Mutating an antibody against a bacterial YcfA family protein

The target is a bacterial YcfA family protein: MFLAKYVTLSVTEIPPVQRSGSMKVREVINRLETDGWYLARTKGSHRQFKHPDKTGTVTVSGKPNVDVPIGTLKNIWRQAQLEEE

The starting antibody Fv, numbered sequentially along its heavy (H:) and light (L:) chains, is: VH: DVQLQESGPSLVKPSQTLSLTCSVTGDLVSTGYWSWIRKFPGNRLEYMGYVRTDGSATYNPSLKSRISITRDTSKNQYYLDLNSVTTEDTATYYCANGALNYWGQGTLVTVSA VL: DIVLTQSPATLSVTPGNSVSLSCRASQSVGQILHWYQQKSHESPRLLIKAASDLNSGIPSRFSGSGSGTDFTLSINSVETEDFGMYFCQQWEGFPTTFGGGTKLEIK

Here is the predicted structure of the unmutated complex.
Amino acid sequence: MFLAKYVTLSVTEIPPVQRSGSMKVREVINRLETDGWYLARTKGSHRQFKHPDKTGTVTVSGKPNVDVPIGTLKNIWRQAQLEEE
Amino acid sequence: DVQLQESGPSLVKPSQTLSLTCSVTGDLVSTGYWSWIRKFPGNRLEYMGYVRTDGSATYNPSLKSRISITRDTSKNQYYLDLNSVTTEDTATYYCANGALNYWGQGTLVTVSA
Amino acid sequence: DIVLTQSPATLSVTPGNSVSLSCRASQSVGQILHWYQQKSHESPRLLIKAASDLNSGIPSRFSGSGSGTDFTLSINSVETEDFGMYFCQQWEGFPTTFGGGTKLEIK
């Protein structure tokens, strides 16, 4: 049996994250870059990405090793036209 | 992390089709954009094109009558076909991810009789 | 296509000295100008994204500046591992294009 069931157990017995997995800023950027988003502009910790094929921009903020809140993450995926976490 | 590796012949005769494979590990070809780039003798780099998540491709207009980029998601590979090559197609060929921040090691292809 | 012109073509430097490499675009690319290093028989290594954003794992002696048409890559106190080719790349327009390169060599 997988050790992974200890991770899923944390939802019911521990007051922790109900959300499946969190992503670091670094990991979000990596996913965008695999999809072809490239950094177009930086101002402070704000990064604006563009895509050769997709319209609009995606903004990702924060230091690379910081967790992205789930609401922010969902908005990033929507901007990137990626409907996954 | 993501790793890319080019493979294919190192020598192609003029008028033939140059065919290369990029094998990808650490990410899924099906969920990303993937590119081919070449470097000519004399260090000139040329972007060749990319394949999308739906399997369709966009090509550099300088090549579009001769180039095809395709993929096989079951093998986690994507491919370059360049038709009707001449000696001017002699170059090192690279595969790379969509944002061009991960590159393969490159493979030299010489076009010679 | 947007043409990127790099100068000088070759730059000879004694380790410990600082250098600047130029990239000029034929039209504005905003900040969408990236810098790569390529050593003999290696793949290109991304150094700088979007004119000035240092890529992860790149030493802080590398820096980039500029916007629009004029861009500079600076290396403070060149080290022996820094010798090789340097390319700029733009993605404001399709196709993405690269400069002709600057060779950094030991003086």

All structures and effects described here come from computation, and though plausible, none has been checked by measurement.

H:Tyr33 in CDR-H1 lies against the target's Asp35, Gly36, His51 and Asp53, with a hydrogen bond to Asp53 and a backbone one to Thr34. What does H:Y33L do? Predicted binding is reduced. Leucine touches Gly36, His51 and Pro52, but both bonds go, as do those from H:Asp27 to Thr34 and H:Thr31 to Arg31. In this background, nothing seems to compensate.

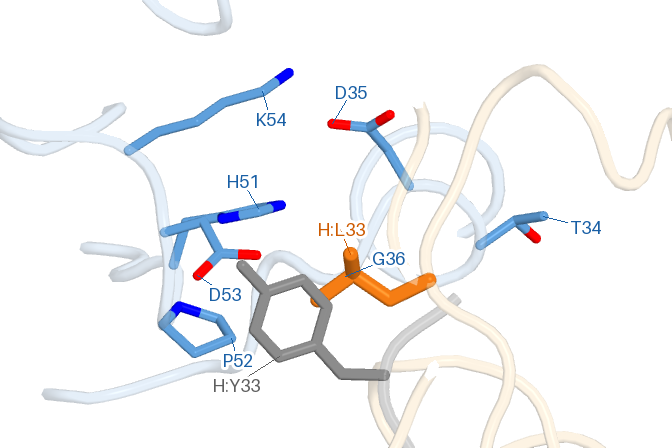
H:Y33L beside Thr34, His51 and Asp53, with the old side chain gray, the new one orange and target residues blue. Here and below, any dashes link polar atoms that lie close in one sampled model; the description keeps to bonds found in a majority of the models.

In CDR-L3, L:Trp91 rests on the target's Tyr38 and Pro52, while L:Gly93 has no lasting contact. How does L:W91L+L:G93D fare? This mutant's predicted binding is reduced. Leucine keeps Tyr38 and a backbone hydrogen bond there but misses Pro52, and aspartate finds no partner. Leucine may be too small to span both rings.

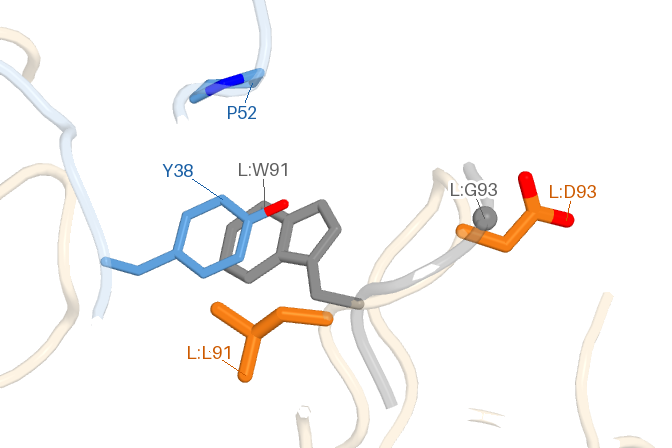
L:W91L+L:G93D with Tyr38 and Pro52.

L:Gln31 in CDR-L1 touches the target's Arg41 and hydrogen-bonds to the Thr42 backbone. What if it changes along with H:Tyr33, by the Asp53 loop, in H:Y33N+L:Q31I? Predicted binding is sharply reduced, and the antibody has no reliable placement. Losing hydrogen bonds on both chains could be responsible.

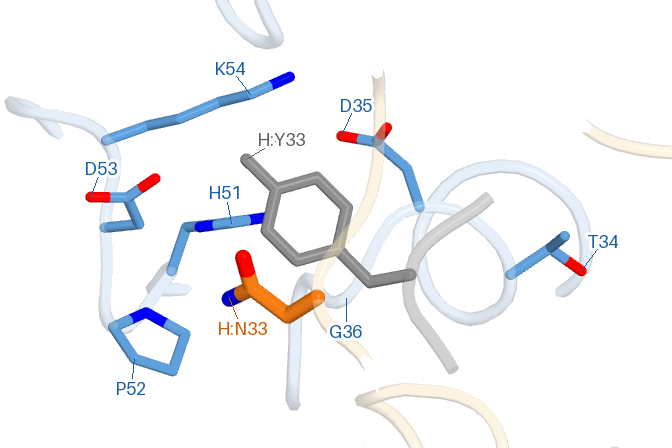
H:Y33N near Thr34, His51 and Asp53.

L:Phe94 in CDR-L3 makes no consistent contact with the target. Does L:F94Q matter? It does: predicted binding is improved, and this mutant becomes the parent sequence. Glutamine settles against Pro52, perhaps because a flexible side chain can reach where a rigid ring cannot.

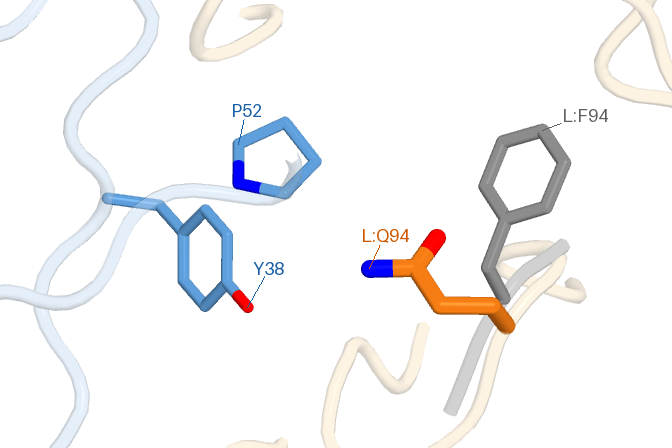
L:F94Q with Tyr38 and Pro52.

H:Tyr102 in CDR-H3 only grazes the target's Asn30, and L:His34 in CDR-L1 grazes Tyr38 and Leu39. What comes of H:Y102W+L:H34P? Predicted binding is greatly reduced, with no dependable arrangement of the complex. Proline may distort the light-chain backbone, though the bulkier tryptophan could also contribute.

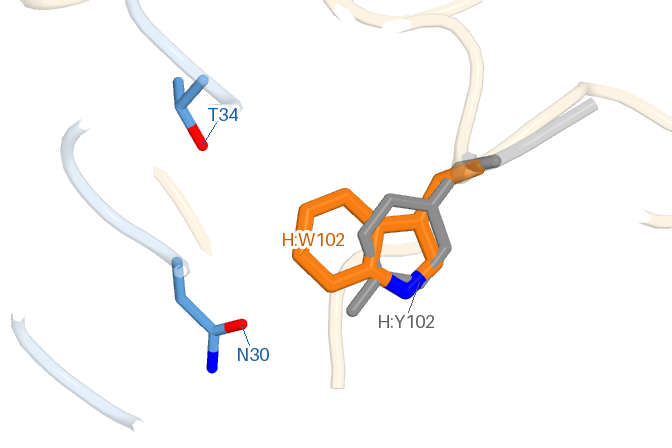
H:Y102W near Asn30 and Thr34.

How about L:H34W alone, at that same light touch on Tyr38 and Leu39? Predicted binding is reduced. Tryptophan does press on Tyr38 and hydrogen-bond to the Leu39 backbone, but L:Trp91 loses Pro52 and L:Gln31 stops resting on Arg41. The larger ring probably gains its contacts at its neighbours' expense.

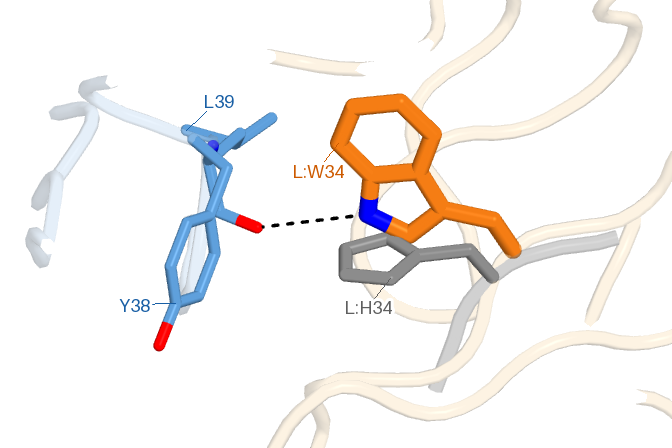
L:H34W with Tyr38 and Leu39.

H:Tyr50 in CDR-H2 leans on the target's Pro52, and L:Ser52 in CDR-L2 brushes Thr42. Where does H:Y50V+L:S52E lead? To reduced predicted binding. Valine falls short of the target, glutamate still only brushes Thr42, and H:Asp27 and L:Gln31 lose their hydrogen bonds. The missing ring is a plausible cause.

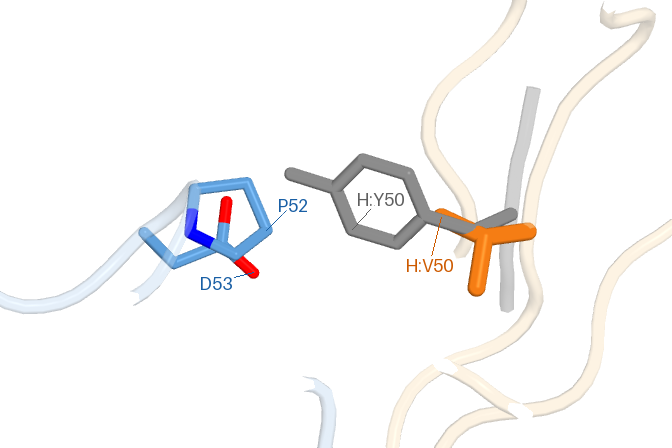
H:Y50V near Pro52 and Asp53.

What happens at that Pro52 contact with H:Y50L by itself? Predicted binding is reduced here too. Leucine scarcely reaches the proline. Aromatic faces stack well on proline rings, and these aliphatic side chains apparently cannot substitute.

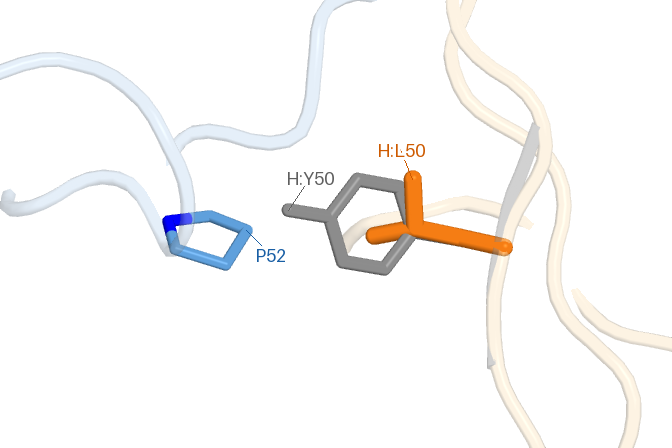
H:Y50L near Pro52, with the old binder overlaid on the new pose.

In CDR-H1, H:Asp27 and H:Tyr33 both hydrogen-bond to the target's Thr34, and the tyrosine also to Asp53. What of H:D27A+H:Y33L? Predicted binding is essentially unchanged, and the parent sequence stays. Alanine hardly meets Thr34, leucine touches Gly36, His51 and Pro52, and H:Tyr50 gains Asp53. Those hydrogen bonds look dispensable here, though the contacts do not show why.

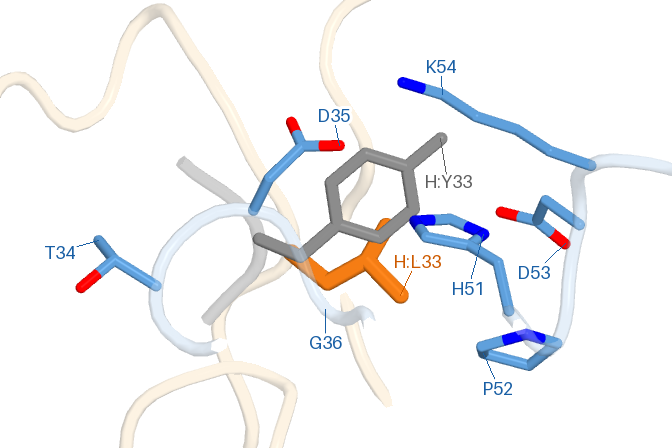
H:Y33L near Gly36, His51 and Pro52.

L:Gln31 meets the target's Arg41 and Thr42, and L:Trp91 covers Tyr38 and Pro52. How does L:Q31E+L:W91L compare? Predicted binding is reduced. Glutamate stays on Arg41 but loses the Thr42 hydrogen bond, while neither L:Leu91 nor L:Gln94 holds Pro52. Both mutants lacking this tryptophan suffer, which casts suspicion on its removal without isolating it.

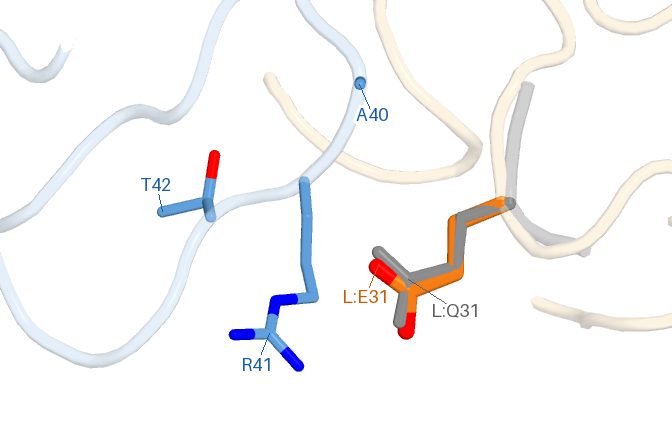
L:Q31E near Arg41 and Thr42, with the old binder overlaid on the new pose.

L:Asp53 in CDR-L2 now sits against the target's Leu39 and Thr42. What does one more methylene do, in L:D53E? It leaves predicted binding about unchanged, so the parent sequence is kept. Glutamate retains both contacts and adds a salt bridge to Arg47, whose benefit may be offset by the cost of stripping water from the charges.

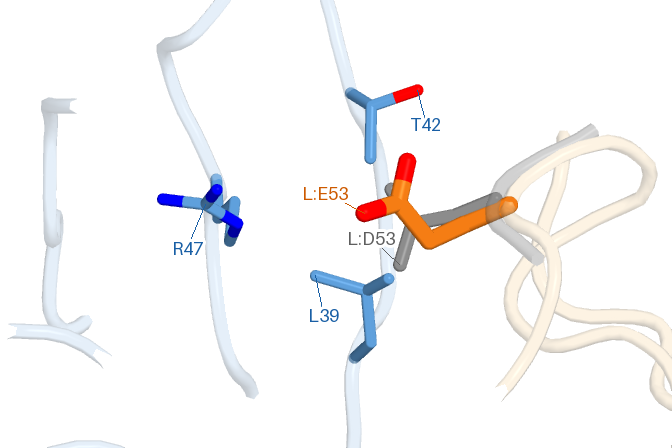
L:D53E with Leu39, Thr42 and Arg47.

Both L:Gln31, through a hydrogen bond, and L:Asp53 touch the target's Thr42. What if they trade amide and acid, in L:Q31E+L:D53N? Predicted binding is improved, and both mutations enter the parent sequence. Glutamate only skims the target, while asparagine keeps Leu39 and hydrogen-bonds to Thr42. H:Tyr102 gains a bond to Asn30 as H:Asp27 loses its own. A neutral amide may suit the spot beside hydrophobic Leu39, but the two effects cannot be separated.

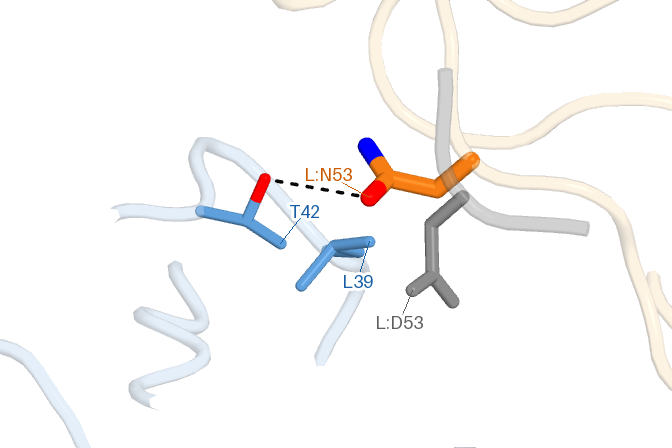
L:D53N with Leu39 and Thr42.

H:Asn97 in CDR-H3 now hydrogen-bonds to the target's Thr34, and H:Tyr33 still bonds to Thr34 and Asp53. What does H:Y33L+H:N97H give? Improved predicted binding, and a new parent sequence carrying both. Histidine lies against Thr34 and leucine against Gly36 and Pro52, although several hydrogen bonds disappear. Leucine alone was unfavorable earlier, so its value probably depends on its surroundings, perhaps on histidine covering the end of the helix.

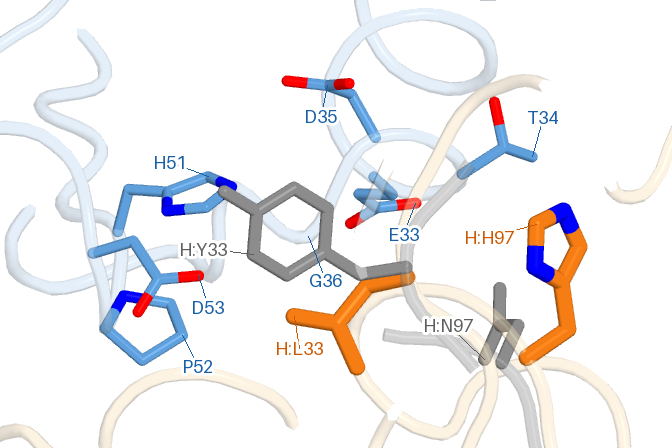
H:Y33L+H:N97H with Thr34, Gly36 and Pro52.

H:Leu33 covers the target's Gly36 and Pro52, and L:Ala50 in CDR-L2 fits against Leu39 and Ala40. What follows from H:L33G+L:A50W? Predicted binding is severely reduced, and no trustworthy complex emerges. Glycine removes a packing surface and tryptophan likely crowds the target's strand; either could be enough.

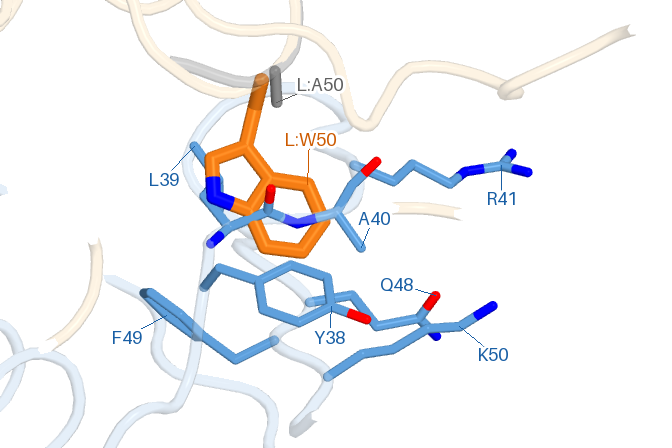
L:A50W near Leu39 and Ala40, with the mutant overlaid on the earlier design's pose.

H:Leu33 and L:Gln94 both touch the target's Pro52. How does H:L33Y+L:Q94W turn out? Predicted binding is reduced by a wide margin. Tyrosine recovers its original contacts, yet tryptophan makes no lasting contact and H:Tyr50 loses Pro52. Tryptophan may share phenylalanine's poor fit at this position, though the reversion could contribute.

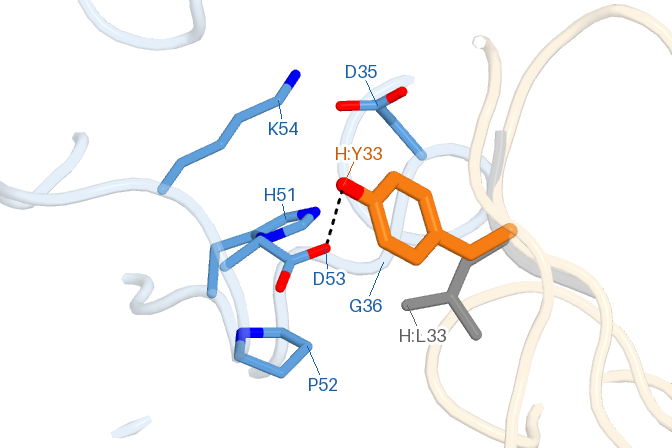
H:L33Y near Gly36, His51 and Asp53.

H:Tyr50 now rests on the target's Pro52 and Asp53 and hydrogen-bonds to the latter. What does H:Y50L do in this setting? Predicted binding is again reduced. Leucine is almost out of reach of both, suggesting that tyrosine's ring, and here its hydroxyl, are useful.

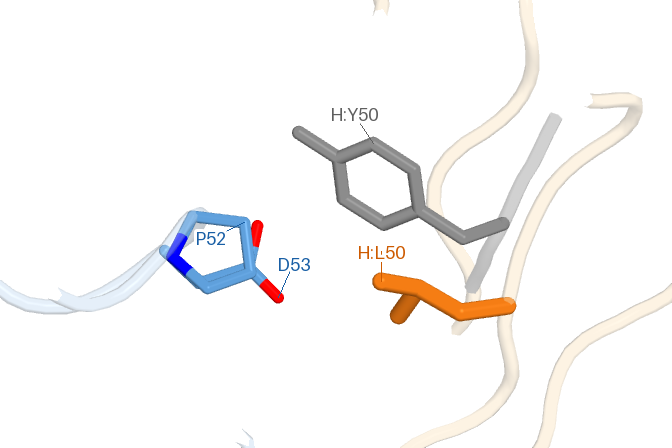
H:Y50L near Pro52 and Asp53.

In CDR-H3, H:Gly98 lightly touches the target's Glu33, Thr34 and Gly36, and H:Asn101 skims Asn30 and Glu33. What about H:G98T+H:N101Y? The result is reduced predicted binding. Threonine contacts Glu33 and Thr34, tyrosine finds no stable partner, and L:Glu92 gains a salt bridge to Lys50. However, the H:Ala99 backbone bond to Glu33 and the H:Tyr102 bond to Asn30 break, so the added bulk probably shifts the loop.

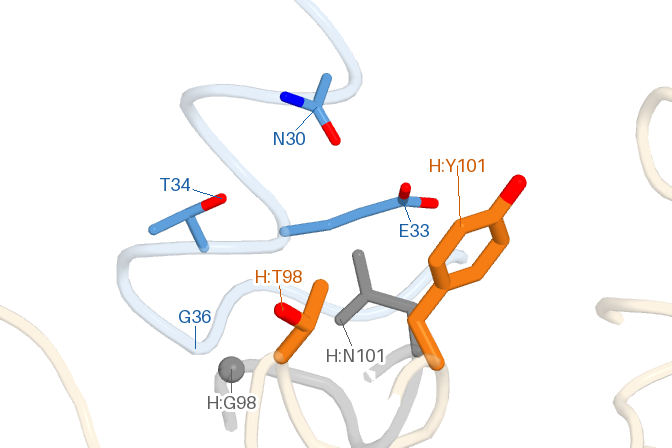
H:G98T+H:N101Y with Asn30, Glu33, Thr34 and Gly36.

The best design carries H:Y33L+H:N97H+L:Q31E+L:D53N+L:F94Q, and its predicted binding is greatly improved over the start: VH: DVQLQESGPSLVKPSQTLSLTCSVTGDLVSTGLWSWIRKFPGNRLEYMGYVRTDGSATYNPSLKSRISITRDTSKNQYYLDLNSVTTEDTATYYCAHGALNYWGQGTLVTVSA VL: DIVLTQSPATLSVTPGNSVSLSCRASQSVGEILHWYQQKSHESPRLLIKAASNLNSGIPSRFSGSGSGTDFTLSINSVETEDFGMYFCQQWEGQPTTFGGGTKLEIK

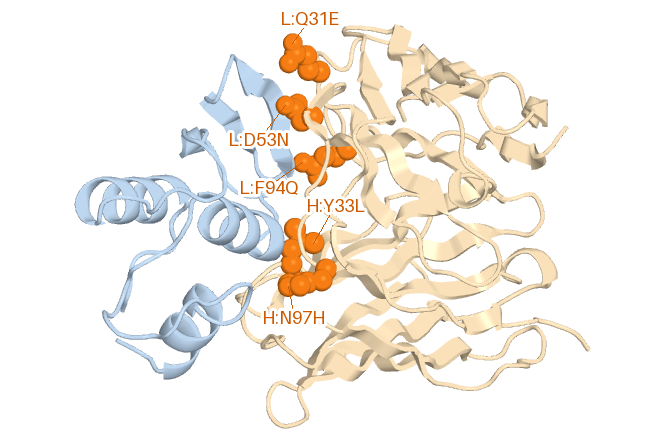
The final complex, target pale blue and binder pale orange, with side chains that differ from the start as orange spheres.

So what does this target want? At its Pro52 and Asp53 loop, the predictions favor aromatic H:Tyr50 and flexible L:Gln94, with H:Arg52 supplying a salt bridge and large L:Trp91 spanning Pro52 and Tyr38. At the helix, they favor H:His97 on Thr34 together with nearby H:Leu33, while the H:Ala99 backbone and positively charged L:Lys49 hold Glu33 and H:Tyr102 bonds to Asn30. Along the strand from Tyr38 to Thr42, the favored design presents hydrophobic L:Ile32, small L:Ala50 and neutral L:Asn53, adopted alongside L:Glu31.

The predictions argue against aliphatic replacements for H:Tyr50, tryptophan at L:34 and phenylalanine at L:94. Less certainly, since these mutations came in pairs, they disfavor shrinking L:Trp91, putting proline at L:34 or tryptophan at L:94, and adding bulk at L:Ala50 or in CDR-H3 at H:Gly98, H:Asn101 and H:Tyr102. An extra hydrogen bond or salt bridge does not by itself ensure better predicted binding.